Mutating a minibinder against the flagellar protein FlgN

The starting design is a 64-residue minibinder with two helices and a short tail, modelled against the bacterial flagellar protein FlgN. Nothing here has been tested at the bench: structures and effects on binding are all computed.

Target sequence: MSPEAHEFVRELGCLKIHIQRLEQKLRRNELSGIESEAAEVESTLVKLLRSQRMLPRIEQQQMRRRFVNIRQDALRTLEISRRILDESVKATVELIENIEASCNYDGRRGGHSVIIDRKA

Starting binder: MTKEEKALLKAYEKALKRAQKSSEKNRKEVIKELEKIIKKKKKYLKGIKKGYEIFKKYFEKSPF

Here is the predicted structure of the unmutated complex.
């Protein structure tokens, strides 16, 4: 395997690590660093795509096969992020609808929405 | 913008209009609470949404 192909495989390992870190932040609801980890994923992937084009055609095909596992990890992370987005929005809609239902029109329900417990 | 995000904005607008018609004692507090909720949620969604869009762009179809 060429030195360029060895470097490509090393960068695939870096990409996998960034994807795993992003998944961990999503699962832990850690907003800090999500944008930076996503930017690292994008930066690493752009570099990989560029360097793959510089490889001999047979090594390009070998690298595509190695990428399949990384893509599977990334697709799992994508599904997790979609679920978290949708579930979080749904929970907030329910909170807002409860506040709306507690609104006082006739002066006899004042104070029903005084205390609301909030989570991200 | 997703279907769920559109529902969030619609729910917020509906609740805001209803709160504006409520009694004056509760009106300002309810509006302030709704604004805090939507501001916090927008900040949360911005971070997750950026990650989601990068992953969708590059991994939903193989980039190679």
């Amino acid at each position: 395997m060429s030195p360029e192909a060895h470097e490509f495989v090393r960068e695939l390992g870096c990409l996998k690590i960034h994807i795993q870190r992003l998944e961990q932040k999503l699962r832990r609801n850690e907003l800090s660093g999500i944008e930076s980890e996503a930017a690292e994923v994008e930066s690493t992937l752009v570099k990989l795509l560029r360097s793959q084009r510089m490889l001999p055609r047979i090594e390009q095909q070998q690298m595509r096969r190695r990428f399949v596992n990384i893509r599977q990890d990334a697709l799992r992370t994508l599904e997790i992020s979609r679920r978290i987005l949708d579930e979080s929005v749904k929970a907030t809609v329910e909170l807002i609808e409860n506040i709306e239902a507690s609104c006082n029109y006739d002066g006899r329900r004042g104070g029903h929405s005084v205390i609301i417990d909030r989570k991200a | 913008m997703t279907k769920e995000e559109k529902a969030l904005l619609k729910a917020y607008e509906k609740a805001l209009k209803r709160a504006q018609k409520s009694s004056e004692k509760n009106r300002k507090e309810v509006i302030k609470e709704l604004e805090k909720i939507i501001k916090k949620k927008k900040k949360y969604l911005k971070g997750i949404k950026k990650g989601y869009e990068i992953f969708k762009k590059y991994f939903e179809k193989s980039p190679f």

The binder's first helix lies along the target from Asp86 to Glu100. Its second runs across several target helices, from Ile99 toward Phe67, and its tail ends beside target Phe8 and Leu49. Each candidate is built on, and compared with, the best design so far, called the reference. All mutations are in the binder.

Problem: Is L8N/Y44F/G47E a gain-of-affinity combination?

Solution: No, predicted affinity falls sharply, and no reliable pose emerges. In the reference, binder Leu8 rests on target Thr92 and Val93, and binder Tyr44 hydrogen-bonds to target Asn29. The mutations make the first residue polar, remove the second's hydroxyl and put an acid near target Glu35. Any could be responsible.

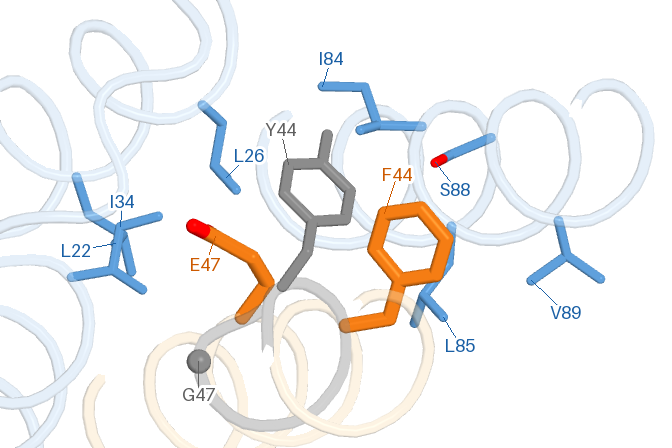
Y44F and G47E on the earlier pose near target Leu26, Ile34 and Leu85, with old side chains gray, new ones orange and target residues blue. In every panel, a dashed line is a polar contact in that particular model; a bond that most other predictions lack is treated as absent in the text.

Problem: What is the expected affinity change for E4L/G47E/F59E?

Solution: A large decrease, with no dependable pose. Binder Phe59 normally sits among target Leu15, Val41, Leu45, Phe67 and Ala74. Burying a carboxylate there should be costly, although the other mutations may contribute.

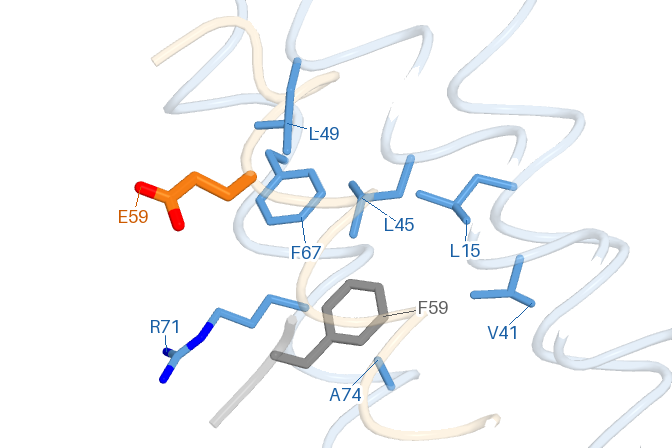
F59E on the earlier pose, among target Leu15, Val41, Leu45 and Phe67.

Problem: Is F59Y an upgrade over the reference?

Solution: No, it is a predicted downgrade. Binder Tyr59 touches only target Arg71 and Leu75, giving up the hydrophobic pocket and the backbone hydrogen bond to Arg71. The pocket apparently accommodates an added hydroxyl poorly.

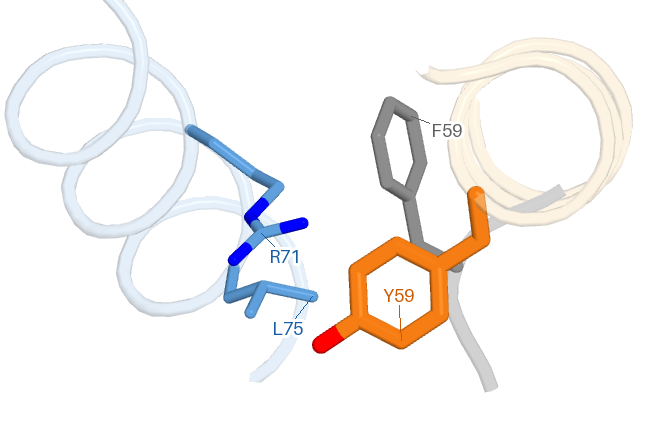
F59Y beside target Arg71 and Leu75, with the old binder laid onto the new pose.

Problem: Does E4Q retain less affinity than the reference?

Solution: No, it is predicted to retain about the same. Binder Glu4 lies against target Asp86 and Val89. Glutamine keeps Val89, reaches Leu85 and hydrogen-bonds to Asp86, while binder Leu8 loses target Val93. These changes may offset each other, and the mutation is not kept.

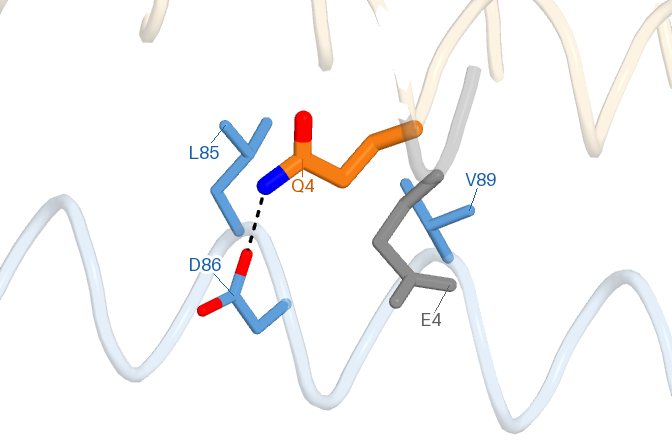
E4Q beside target Leu85, Asp86 and Val89.

Problem: How does R18A/Y44K/Y52I rate as a modification?

Solution: Harmful, by prediction, and the pose changes. Binder residue 18 loses target Glu100, and residue 44 loses Asn29 and Leu31. Binder Ile52 keeps target Leu78 and Arg82 and adds Glu79, which evidently does not compensate.

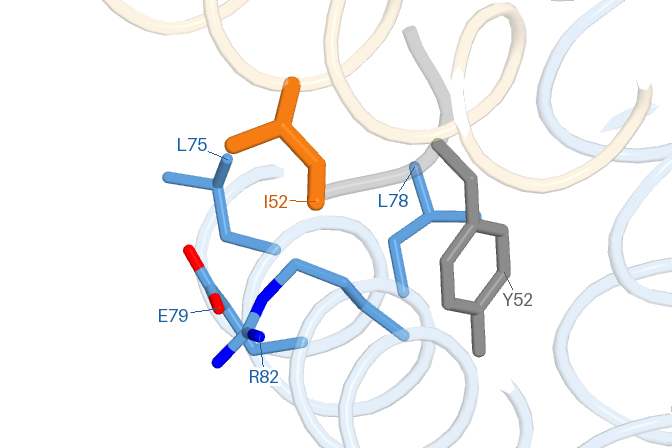
Y52I near target Leu78, Glu79 and Arg82, with the old binder laid onto the new pose.

Problem: Is F55K/E60R/F64Y a gain-of-affinity combination?

Solution: No, modelled affinity drops steeply and the pose is unresolved. Lysine brings charge to binder position 55, which faces target Ile19, Leu22 and Leu78. Binder Arg60 could repel target Arg71, and Tyr64 adds a hydroxyl near target Phe8 and Leu49. Their effects cannot be separated.

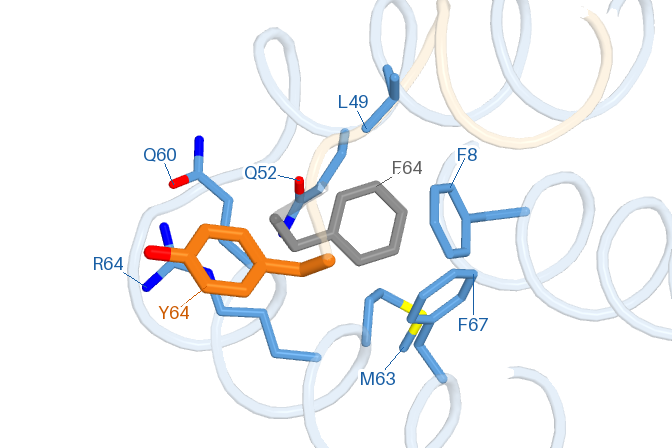
F64Y on the earlier pose, near target Phe8, Leu49, Gln52 and Phe67.

Problem: What is the expected affinity change for Y58S?

Solution: A large decrease, leaving no trustworthy pose. Binder Tyr58 lies against target Glu42 and Leu45 and hydrogen-bonds to Glu42. Serine retains a hydroxyl but probably lacks the reach for either job.

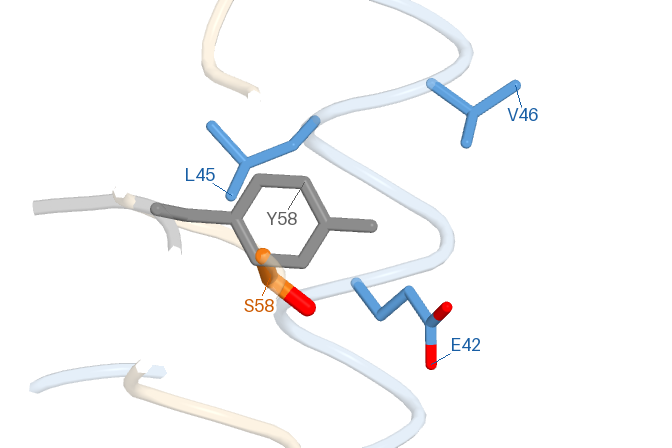
Y58S beside target Glu42, Leu45 and Val46.

Problem: Is A7G/V30I/Y52F an upgrade over the reference?

Solution: No, it is a major predicted downgrade, without a convincing pose. Binder Ala7 and Val30 only graze the target, and Tyr52 rests on target Leu78 and Arg82. Glycine may weaken the first helix, but the contacts do not explain so large a loss.

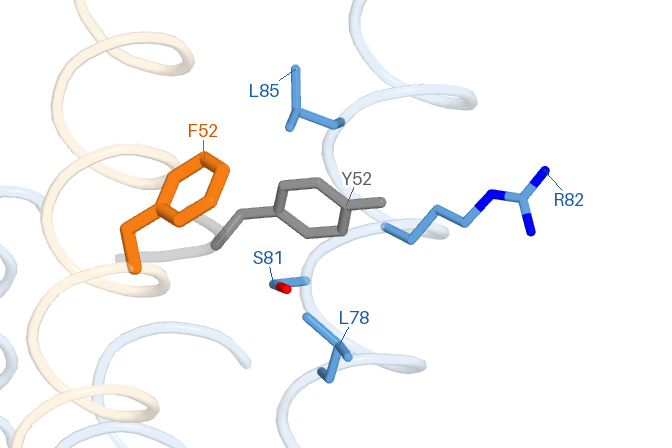
Y52F on the earlier pose, beside target Leu78, Ser81, Arg82 and Leu85.

Problem: Does L34F/I54M/K61R retain less affinity than the reference?

Solution: Yes, far less is predicted, and the pose is uncertain. Binder Leu34 fits against target Ile96 and Ile99, and binder Ile54 against Ala38 and Glu42, while Lys61 is peripheral. The mutations broadly preserve chemistry, so shape may be the difficulty.

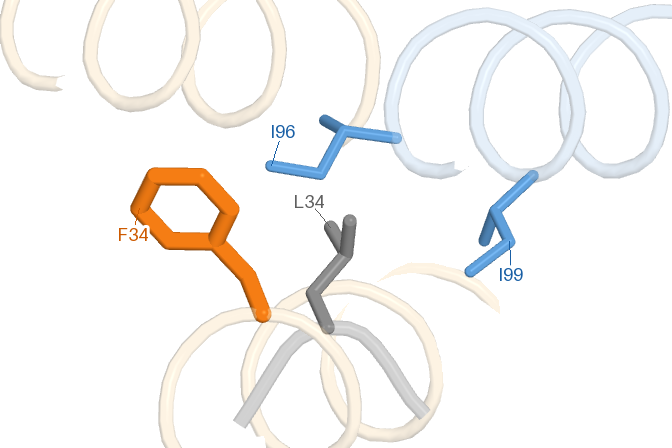
L34F beside target Ile96 and Ile99.

Problem: How does G47I rate as a modification?

Solution: Beneficial, by prediction, and it becomes the reference. Binder Gly47 hardly reaches the target, whereas isoleucine packs against target Leu31, Ile34 and Glu35. It likely fills an empty, largely hydrophobic space and may also steady the helix. The gain comes despite smaller rearrangements, including loss of the salt bridge from binder Lys14 to target Glu100.

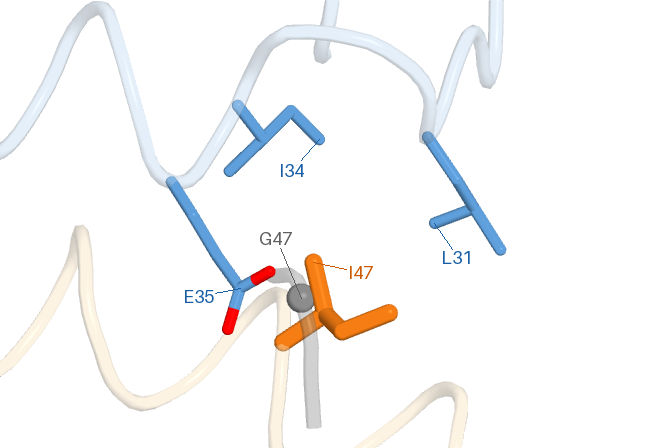
G47I beside target Leu31, Ile34 and Glu35.

Problem: Is A7R/R18G/V30T a gain-of-affinity combination?

Solution: No, predicted affinity is much lower. Binder residue 18 loses target Glu100 and Asn104, residue 30 loses Cys103, and Arg7 finds no stable partner. Glycine may loosen the helix as well as removing contacts.

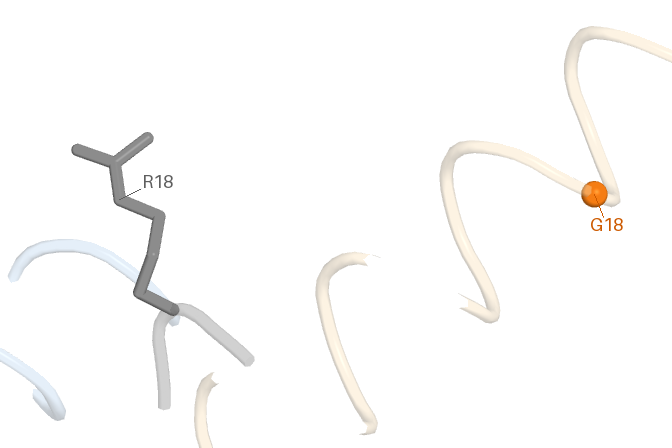
R18G with the old binder laid onto the new pose, and no target residue close enough to draw.

Problem: What is the expected affinity change for A7R/Y52I/K56E?

Solution: A decrease, with an altered pose. Binder Ile52 trades target Ser81 for Glu79, binder Glu56 meets target Leu75, and Arg7 makes no lasting contact. Both Y52I candidates have shifted, hinting that the tyrosine helps seat the helix, though neither isolates it.

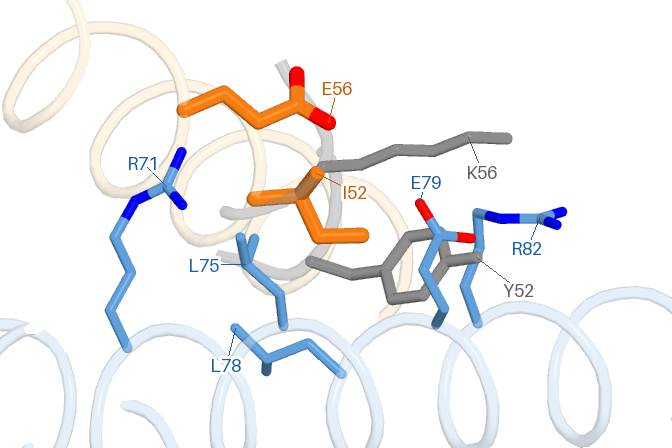
Y52I and K56E near target Leu75, Leu78 and Arg82, with the old binder laid onto the new pose.

Problem: Is L8G/V30T/Y52R an upgrade over the reference?

Solution: No, it is a steep predicted downgrade in a different pose. Binder residues 8 and 30 lose target Thr92 and Cys103, respectively. Binder Arg52 forms a salt bridge with target Glu79 but sits near the like-charged Arg82. The new ion pair does not rescue the combination.

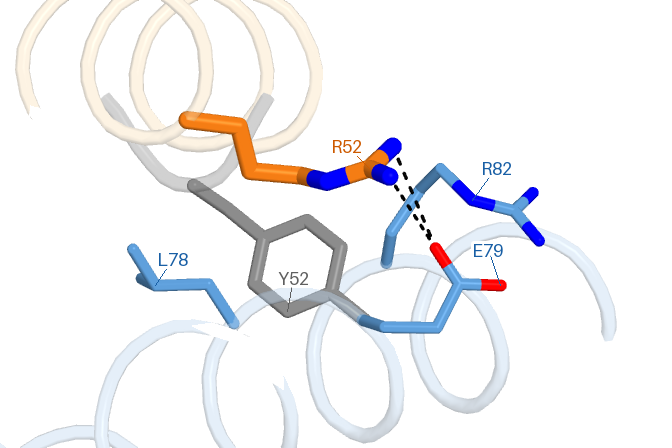
Y52R near target Leu78, Glu79 and Arg82, with the old binder laid onto the new pose.

Problem: Does L8Y/L45Q/F59L retain less affinity than the reference?

Solution: Yes, much less in the model, which settles on no clear pose. Binder residue 8 grows beside target Thr92, residue 45 turns polar beside target Val89, and residue 59 loses its ring. Leucine may underfill that pocket, but the blame cannot be assigned.

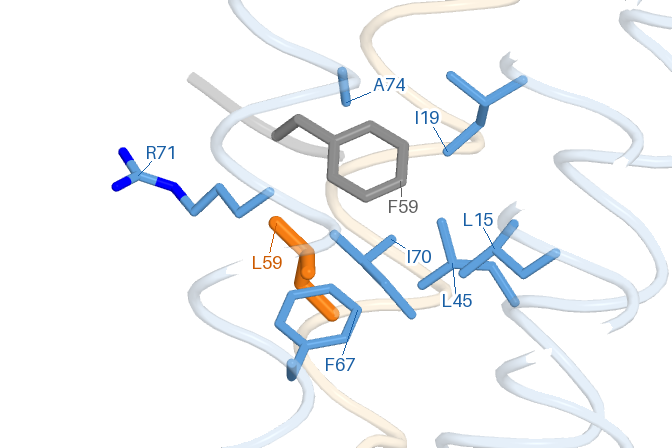
F59L on the earlier pose, among target Leu15, Ile19, Leu45 and Phe67.

Problem: How does K14R/E33L/F55L rate as a modification?

Solution: Beneficial, by prediction, and all three carry forward into the new reference. Binder Arg14 forms salt bridges with target Glu97 and Glu100, where lysine only leaned on Glu100. Binder Leu33 packs against target Ile99, which glutamate merely brushed. Binder Leu55 keeps target Leu22, Ala74, Thr77 and Leu78 but loses Ile19 and Val41. The first two changes look chemically favorable, yet the credit belongs to the set.

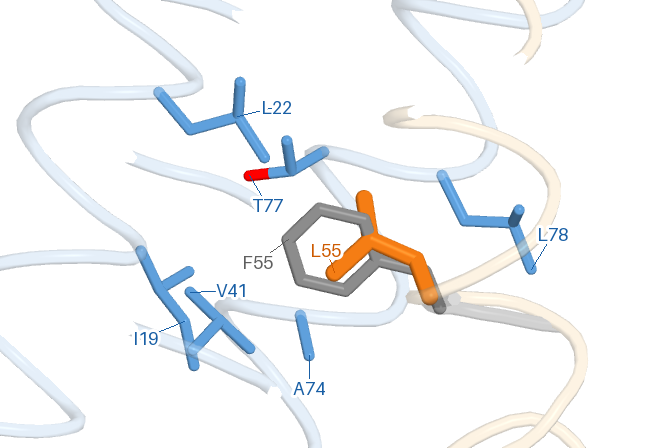
F55L among target Ile19, Leu22, Val41, Ala74, Thr77 and Leu78.

Problem: Is K56E a gain-of-affinity mutation?

Solution: No, it reduces predicted affinity. Binder Lys56 now rests on target Leu78, and glutamate loses that contact. Binder Tyr44 and Ile48 also lose target Ile84, and Tyr52 loses Leu85. Lysine's long hydrocarbon stem probably helps, and its charge may too.

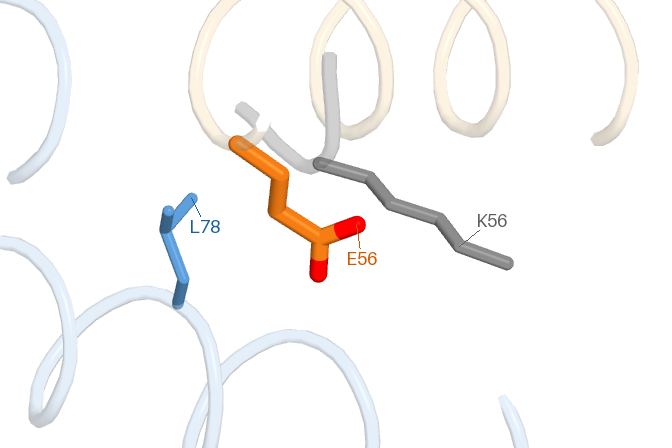
K56E beside target Leu78.

Problem: What is the expected affinity change for A7R?

Solution: None to speak of, so the reference stands. Arginine reaches target Val93, which alanine only skimmed, while binder Phe59 and Pro63 shed some contacts. This tolerance suggests that the earlier A7R candidates suffered from their other mutations, although their reference differed.

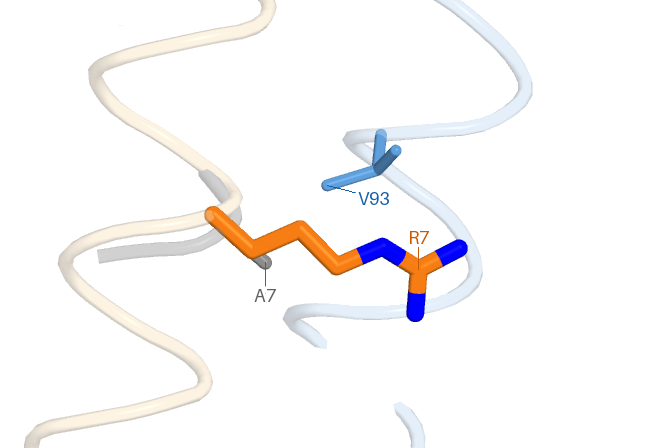
A7R beside target Val93.

Problem: Is A11F/L45Q/I54A an upgrade over the reference?

Solution: No, it is a large predicted downgrade, and the binder shifts. Binder Phe11 finds no steady contact, and Gln45 exchanges target Val89 for Leu85 and a hydrogen bond to Asp86. Binder Ala54 loses target Ala38 and Glu42. Lost hydrophobic packing plausibly outweighs the new bond.

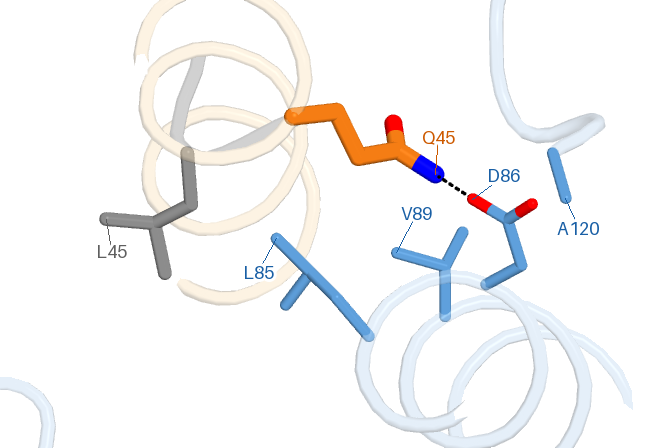
L45Q near target Leu85, Asp86 and Val89, with the old binder laid onto the new pose.

Problem: Does R18H/A19L/F64L retain less affinity than the reference?

Solution: Yes, far less is predicted, and the pose moves. Binder residue 18 loses target Glu100, Cys103 and Asn104, and Leu19 gains nothing. Binder Leu64 keeps only target Arg64, leaving Phe8, Leu49, Gln52 and Phe67. Both ends of the interface suffer, and either could drive the loss.

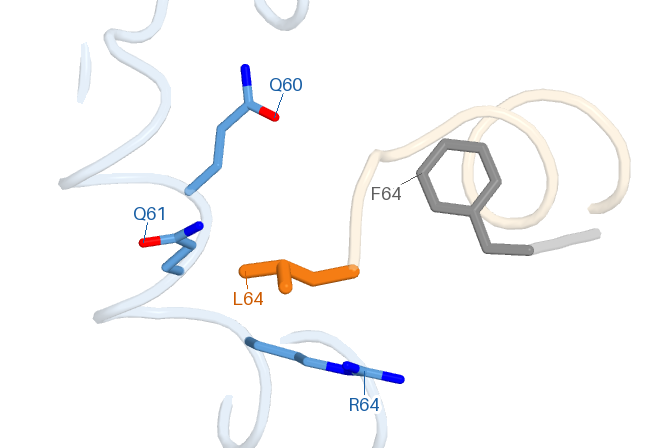
F64L near target Gln60, Gln61 and Arg64, with the old binder laid onto the new pose.

The best design overall is K14R/E33L/G47I/F55L, with a confidently modelled interface and predicted binding far better than the start's.

Final binder: MTKEEKALLKAYERALKRAQKSSEKNRKEVIKLLEKIIKKKKKYLKIIKKGYEILKKYFEKSPF

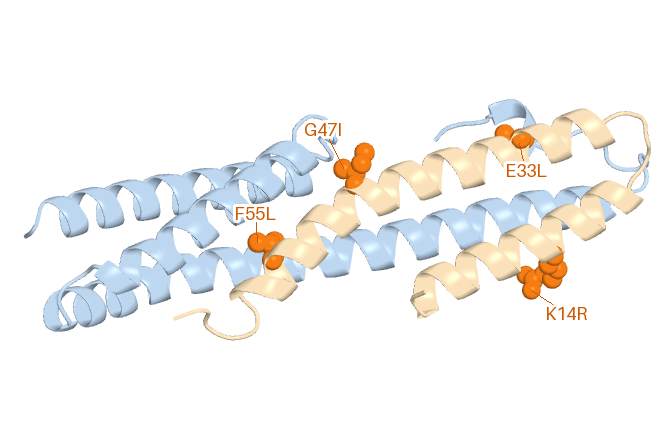
The final complex, with the target pale blue, the binder pale orange and the side chains that differ from the start as orange spheres.

Against FlgN, the predictions favor a long, well-fitted hydrophobic face on the binder's second helix. Single mutations give the clearest evidence: phenylalanine at binder position 59 for the pocket around target Leu15, Val41 and Phe67; tyrosine at 58 for target Glu42 and Leu45; isoleucine at 47 for target Leu31 and Ile34; and lysine over glutamate at 56, beside target Leu78.

Evidence from combinations is less certain. It favors arginines at binder positions 14 and 18 near target Glu100, leucine at 33 for target Ile99 and leucine at 55 for target Leu22 and Leu78. It also supports keeping binder Tyr44, Tyr52 and Phe64, and aliphatic side chains at 8, 34, 45 and 54. Binder positions 4 and 7 tolerate glutamine and arginine, respectively, without gain.

The predictions argue against putting charge or hydroxyls into hydrophobic pockets, shrinking well-packed side chains and introducing glycine into the helices. A new hydrogen bond or salt bridge is not expected to help if it comes at the cost of the surrounding packing.